# Substitutions in a minibinder against a Phnomibacter peptidase A2 domain-containing protein

The starting design is a 78-residue minibinder set against a peptidase A2 domain-containing protein from Phnomibacter. All complexes here are modeled, and all binding outcomes are predicted from them, not measured.

Target sequence: MQASTTSQHNLFWHGPLFKGEIYADELSFLSSKNNRGYEPHIPVNLLVDTGSNISGVDYSIVQKLKLPKYEAPAEVDGVGGKHSLGLYRAVLFLDIFGQKGLPLDLIAGDYSQSPYDGVIGRDVLQYCKFTFDGPANQFILEAVNF

Starting binder: GAREFDLKDVEDDDGNRYDASLVIDDDTPAGDLDPSEVRDVIVAFLDDKIILRPRDARVVDGTLEIDQPRFRLRIKPQ

The predicted pose of the binder on its target:
Amino acid sequence: MQASTTSQHNLFWHGPLFKGEIYADELSFLSSKNNRGYEPHIPVNLLVDTGSNISGVDYSIVQKLKLPKYEAPAEVDGVGGKHSLGLYRAVLFLDIFGQKGLPLDLIAGDYSQSPYDGVIGRDVLQYCKFTFDGPANQFILEAVNF
Amino acid sequence: GAREFDLKDVEDDDGNRYDASLVIDDDTPAGDLDPSEVRDVIVAFLDDKIILRPRDARVVDGTLEIDQPRFRLRIKPQ
Repeated sequence: MQASTTSQHNLFWHGPLFKGEIYADELSFLSSKNNRGYEPHIPVNLLVDTGSNISGVDYSIVQKLKLPKYEAPAEVDGVGGKHSLGLYRAVLFLDIFGQKGLPLDLIAGDYSQSPYDGVIGRDVLQYCKFTFDGPANQFILEAVNF
Repeated sequence: GAREFDLKDVEDDDGNRYDASLVIDDDTPAGDLDPSEVRDVIVAFLDDKIILRPRDARVVDGTLEIDQPRFRLRIKPQ
């Protein structure tokens, strides 16, 4: 399954921001898509971030959806080296997934001062083709191996 | 406590039939599902609406086993 999209916003100032949805678990995702329409989920705007190994979302999303926390922390690779952070379970939906949801292990971070609600890391990007075209002020994200 | 569902004769798009069991923890948002909604969710699993990575599921004696923090699902061909 493959899909692609491009950005209409300024890539220098905002980065490649991709819209998605976070669901609490597979059951909530599937129930929502079976036309219940009111199952808890949160629309999010996520930065495509090749520098992060693990995708993450703002703490408020974790709290609102009451995402389950794993007992073991995850090592997170970023600016300043590796850190050990708590890991949560959720289902991510991006339109490039077609009608499918992706169960994913997420870290929580503080994005309250950011123009985005979290990041899409290499845990997702390893199955995508990502093109950043600065001169055209466009990016394309395509699902290749989903 | 946890809610448990046992379903017979769940059918996929190809007409194959399965028996399924689902255990849902009370604290999940999906905990209020009724039996007909549970059947629809299991049919959606059979219809490949969740991207299953190899580590998220296993097959034991012909039974598909999915163990997640808030639910446990078993699907077995008849």

The binder's first helix, with Ile24, Ile50 and Phe71, covers a target helix bearing Leu27 and Leu30. Binder Lys49 and Ile51 make backbone hydrogen bonds with target Gly101, while binder Arg55 and Asp56 form salt bridges with target Asp105 and Arg89, respectively. Each candidate is compared with its parent, the best design so far.

## Valine in place of Ile50

This substitution is predicted to leave binding about as it is. Valine is one carbon smaller but still meets target Glu26, Phe29, Leu30 and Pro103, so it seems large enough for this mostly nonpolar patch. The parent stays.

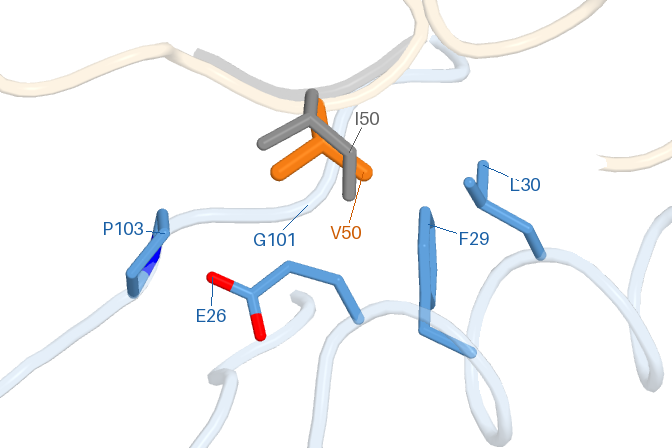
Valine in place of Ile50 near target Phe29, Leu30 and Pro103, with the old side chain gray, the new orange and target residues blue. Each close-up shows one of several predicted models, with close polar atoms joined by dashes; only those that persist from model to model count as bonds in the text.

## Aspartate in place of Pro69

The aspartate variant is predicted to bind better. Proline touches target Pro68 and Arg89, whereas aspartate keeps only Pro68. A negative charge near Arg89 or a freer loop might help, but no new salt bridge appears and the contacts leave the gain unexplained. Asp69 is carried forward.

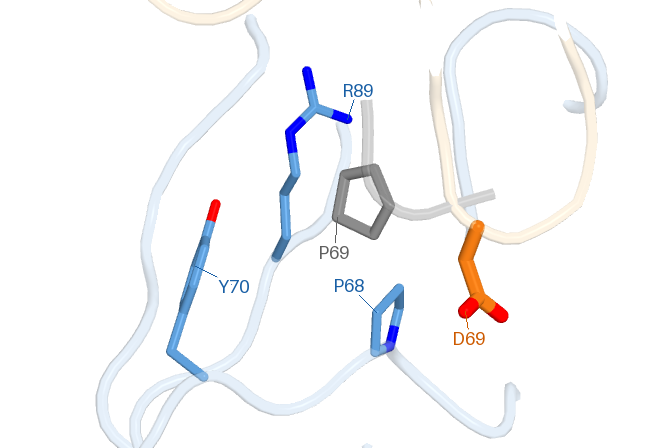
Aspartate in place of Pro69, with target Pro68, Tyr70 and Arg89.

## Isoleucine in place of Val41

With isoleucine in this helix position, the complex is expected to form more readily. Valine reaches target Leu30, and isoleucine reaches Leu27 too, probably burying more nonpolar surface between the helices. This candidate becomes the parent.

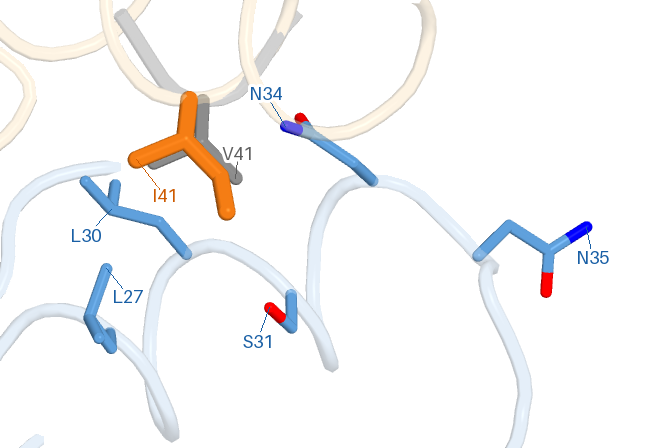
Isoleucine in place of Val41, with target Leu27, Leu30 and Ser31.

## Alanine in place of Ile50

Predicted affinity is far lower than the parent's. Isoleucine's contacts with target Glu26, Phe29, Leu30 and Pro103 give way to a faint brush with Leu30 and Gly101, and the binder shifts. Unlike valine, alanine appears too small to anchor this loop. Ile50 stays.

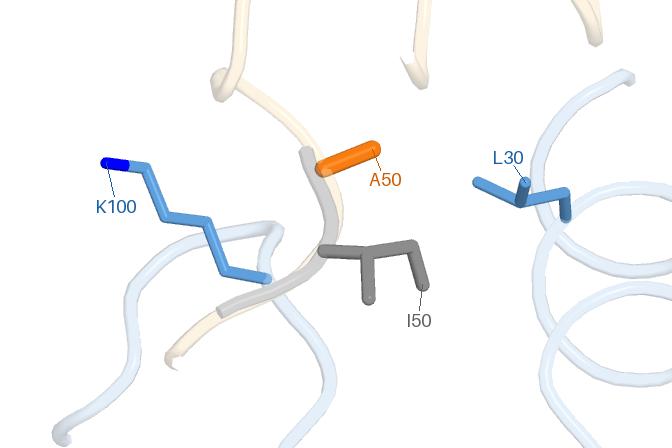
Alanine in place of Ile50 near target Leu30 and Lys100, with the old binder laid onto the new pose.

## Phenylalanine in place of Ile24, histidine in place of Arg70

Together these greatly weaken predicted binding, leaving the binder's placement uncertain. In the parent, Ile24 rests on target Leu27 and Arg70 forms a salt bridge with target Asp25. Phenylalanine may crowd the first site, and the shorter, mostly neutral histidine may lose the second, but the effects cannot be separated. Neither is kept.

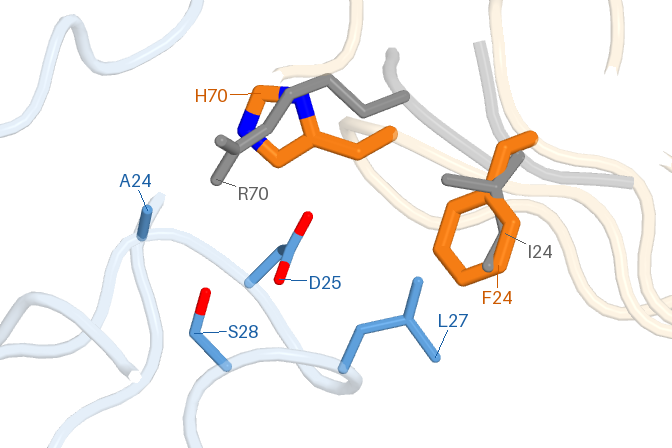
Phe24 and His70 laid onto the earlier design's pose, near target Asp25 and Leu27.

## Tryptophan in place of Ala44

The tryptophan variant is predicted to bind far worse and has no reliable docked arrangement. Alanine sits against target Leu30, where the two helices plausibly leave too little room for a large ring system. The parent stands.

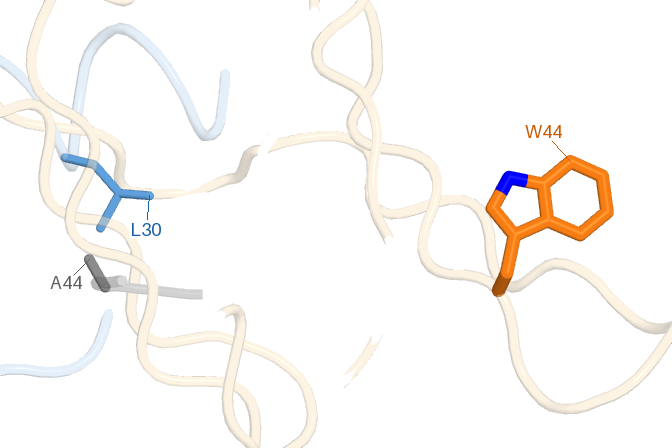
Tryptophan in place of Ala44, laid onto the earlier design's pose beside target Leu30.

## Alanine in place of Ile41

If the binder takes alanine here, the complex is expected to form much less readily, and its geometry is uncertain. A methyl group probably cannot replace isoleucine against target Leu27 and Leu30. Predictions at this position improve with size, from alanine through valine to isoleucine, which stays.

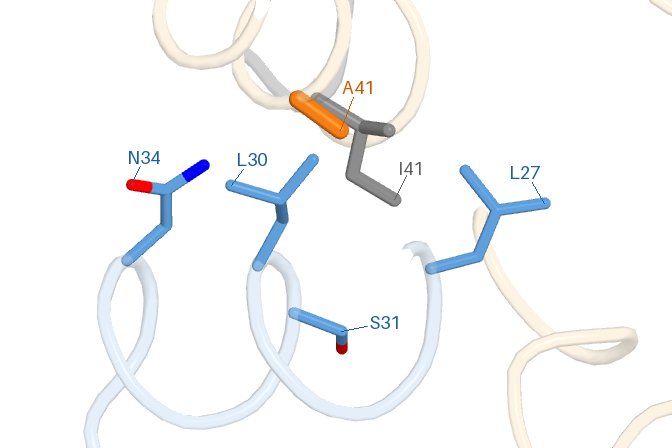
Alanine in place of Ile41, with target Leu27, Leu30, Ser31 and Asn34.

## Asparagine in place of Phe71

Computed affinity falls far below the parent's, with no dependable placement. The phenylalanine ring lies across target Asp25, Glu26 and Leu27, and a small polar amide likely cannot provide that broad cover. Phe71 is retained.

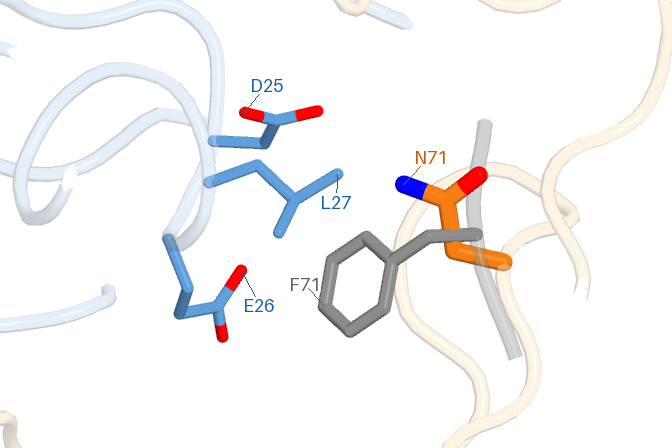
Asparagine in place of Phe71, laid onto the earlier design's pose near target Asp25, Glu26 and Leu27.

## Glycine in place of Asp48, tyrosine in place of Ile66

This pair is predicted to strengthen binding. Binder position 48 only grazes target Lys100 before and after. Ile66 has no consistent contact, whereas tyrosine lies against target Glu26 and hydrogen-bonds to it and to Arg89, as suits a hydroxyl that can both donate and accept.

Some packing is lost, including binder Ile41 on target Leu27 and binder Ala44 on target Leu30. Tyrosine is the likelier contributor to the gain, though neither substitution is tested alone. Both enter the parent.

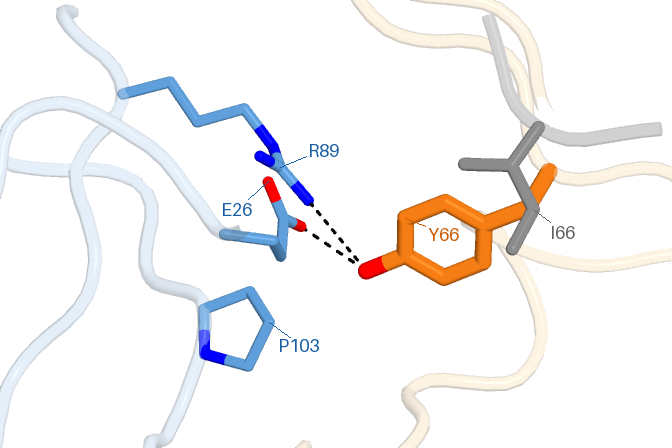
Tyrosine in place of Ile66, with target Glu26, Arg89 and Pro103.

## Glutamine in place of Glu37

The glutamine variant is predicted to bind about as well. Glutamate has no persistent target contact in the parent, while glutamine touches target Arg36 and hydrogen-bonds to its backbone. That bond may merely replace one with water. Glu37 stays.

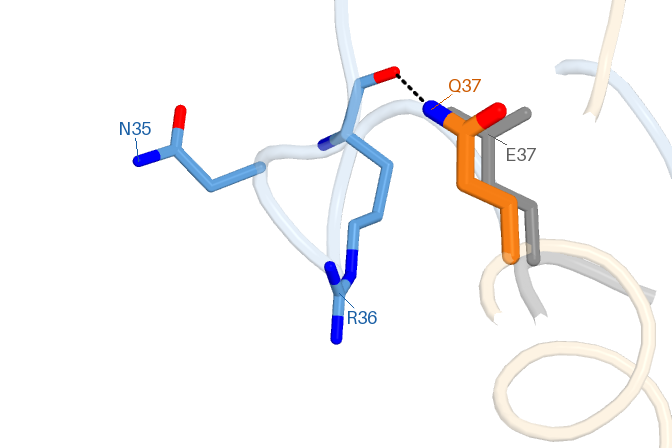
Glutamine in place of Glu37, with target Asn35 and Arg36.

## Lysine in place of Arg55

With lysine here, the complex is expected to form about as readily. Both side chains make a salt bridge with target Asp105, suggesting that either positive group serves. The parent is unchanged.

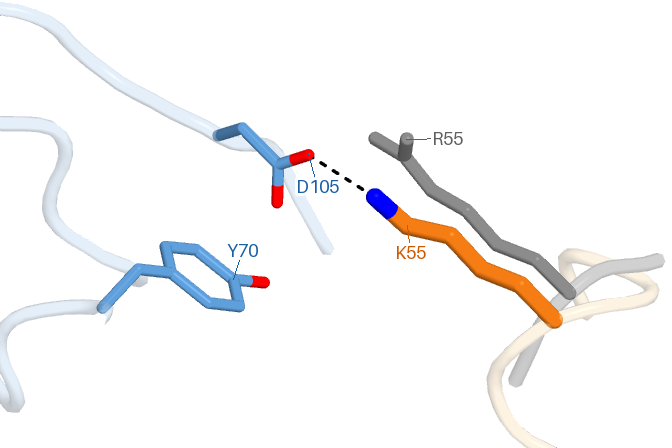
Lysine in place of Arg55, with target Tyr70 and Asp105.

## Tyrosine in place of Arg55, glutamine in place of Asp56

Predicted affinity is far lower. Tyrosine loses the salt bridge to target Asp105, and glutamine trades the one to target Arg89 for slight contact with Arg89 and Pro103. Binder Arg53 also loses its bridge to Asp105.

The lost charge pairing probably outweighs relief from nearby like charges, although neither substitution can be blamed individually. Both are dropped.

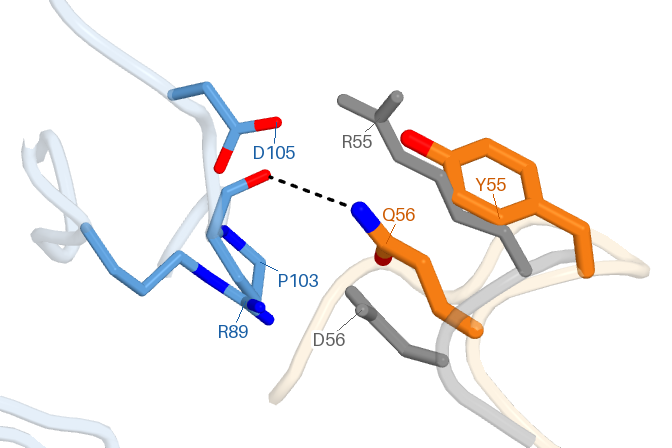
Tyr55 and Gln56 in place of arginine and aspartate, with target Arg89, Pro103 and Asp105.

## Proline in place of both Asp69 and Arg70

The two prolines are predicted to weaken binding greatly. Position 69 exchanges contact with target Pro68 for a light touch on Arg89. Position 70 loses its hydrogen bond to the target Lys66 backbone and rests on Asp25 instead. Binder Asp56 also loses its bridge to target Arg89.

The starting design accommodates Pro69, so Pro70 or the rigidity of adjacent prolines may be the larger problem. The parent stands.

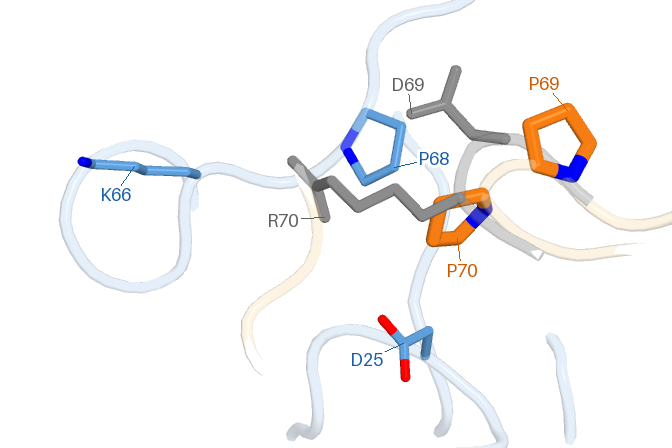
Proline in place of Asp69 and Arg70, with target Asp25, Lys66 and Pro68.

## Methionine in place of Leu22, isoleucine in place of Phe71

This variant is predicted to bind worse. Methionine gives up leucine's contact with target Leu27, and isoleucine keeps Leu27 but loses the ring's contact with target Glu26. Thinner cover of the target helix may explain the decline, despite new contacts from binder Thr28 and Pro29. Each substitution's share is unknown, and neither is kept.

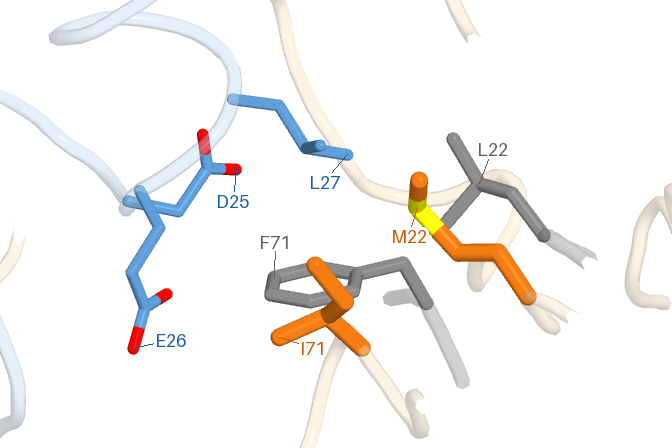
Met22 and Ile71 in place of leucine and phenylalanine, with target Asp25, Glu26 and Leu27.

## Valine in place of Gln68

If the binder takes valine here, the complex is expected to form far less readily, and the model cannot place it with confidence. Glutamine lies along target Arg89 and hydrogen-bonds to it. Valine is shorter and has no polar group for that bond, a likely cause. Gln68 stays.

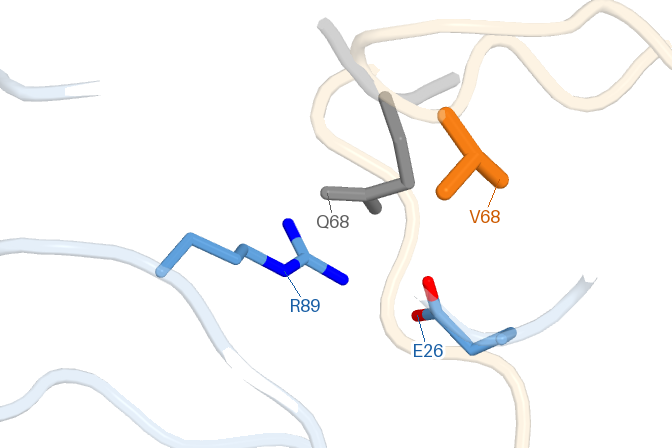
Valine in place of Gln68, with target Glu26 and Arg89.

## Valine in place of Ile50, on the Tyr66 parent

Computed affinity is similar to the parent's. Valine keeps target Glu26, Leu30 and Pro103 but this time misses Phe29, a contact that appears dispensable while the others hold. Ile50 is retained.

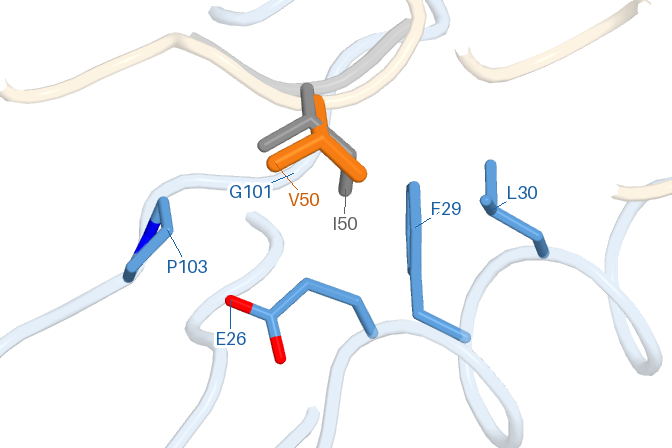
Valine in place of Ile50, with target Glu26, Phe29, Leu30 and Pro103.

## Asparagine in place of Gln68

Shortening this side chain is predicted to weaken binding. Asparagine still touches target Arg89, but its hydrogen bond goes to target Glu26 instead. Together with the larger loss for valine, this suggests that both the amide and its reach matter. The parent stays.

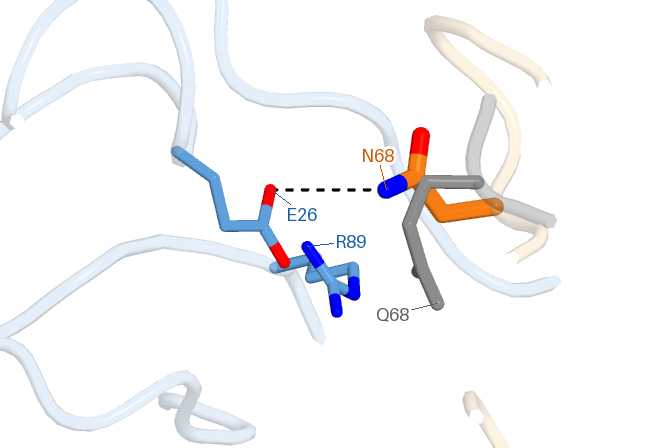
Asparagine in place of Gln68, with target Glu26 and Arg89.

## The final design

The best design carries Ile41, Gly48, Tyr66 and Asp69. It is predicted to bind far better than the starting design, and its interface is modeled with confidence.

Final binder: GAREFDLKDVEDDDGNRYDASLVIDDDTPAGDLDPSEVRDIIVAFLDGKIILRPRDARVVDGTLEYDQDRFRLRIKPQ

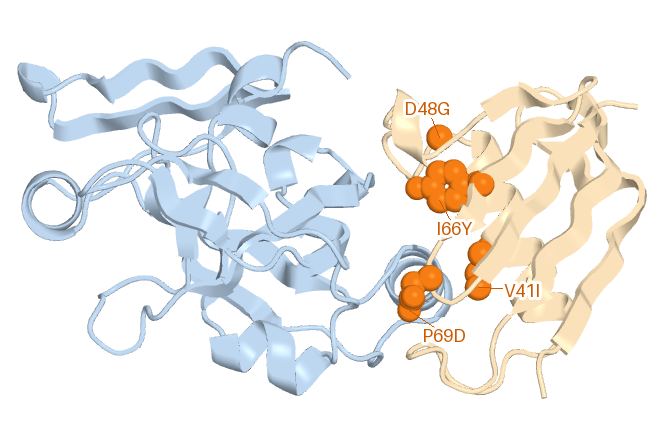
The whole final complex, with the target pale blue, the binder pale orange and side chains that differ from the start as orange spheres.

## What this target wants

The predictions favor well-fitted nonpolar cover of the target helix around Leu27 and Leu30: isoleucine at binder position 41, isoleucine or valine at 50, phenylalanine at 71 and a small residue at 44. Binder Leu22 and Ile24 add to that cover, though they are only changed in pairs with other positions. Binder Lys49 and Ile51 hold the backbone pairing with target Gly101 and are never varied.

Around target Glu26, Arg89 and Asp105, the predictions favor polar partners with enough reach: glutamine at binder position 68, tyrosine at 66 (tested with Gly48), and arginine or lysine at 55 alongside Asp56. Aspartate is preferred to proline at 69, for reasons that remain unclear.

They disfavor alanine at binder positions 41 or 50, tryptophan at 44, asparagine at 71, shorter side chains at 68, adjacent prolines at 69 and 70, and removing the charges at 55 and 56 together.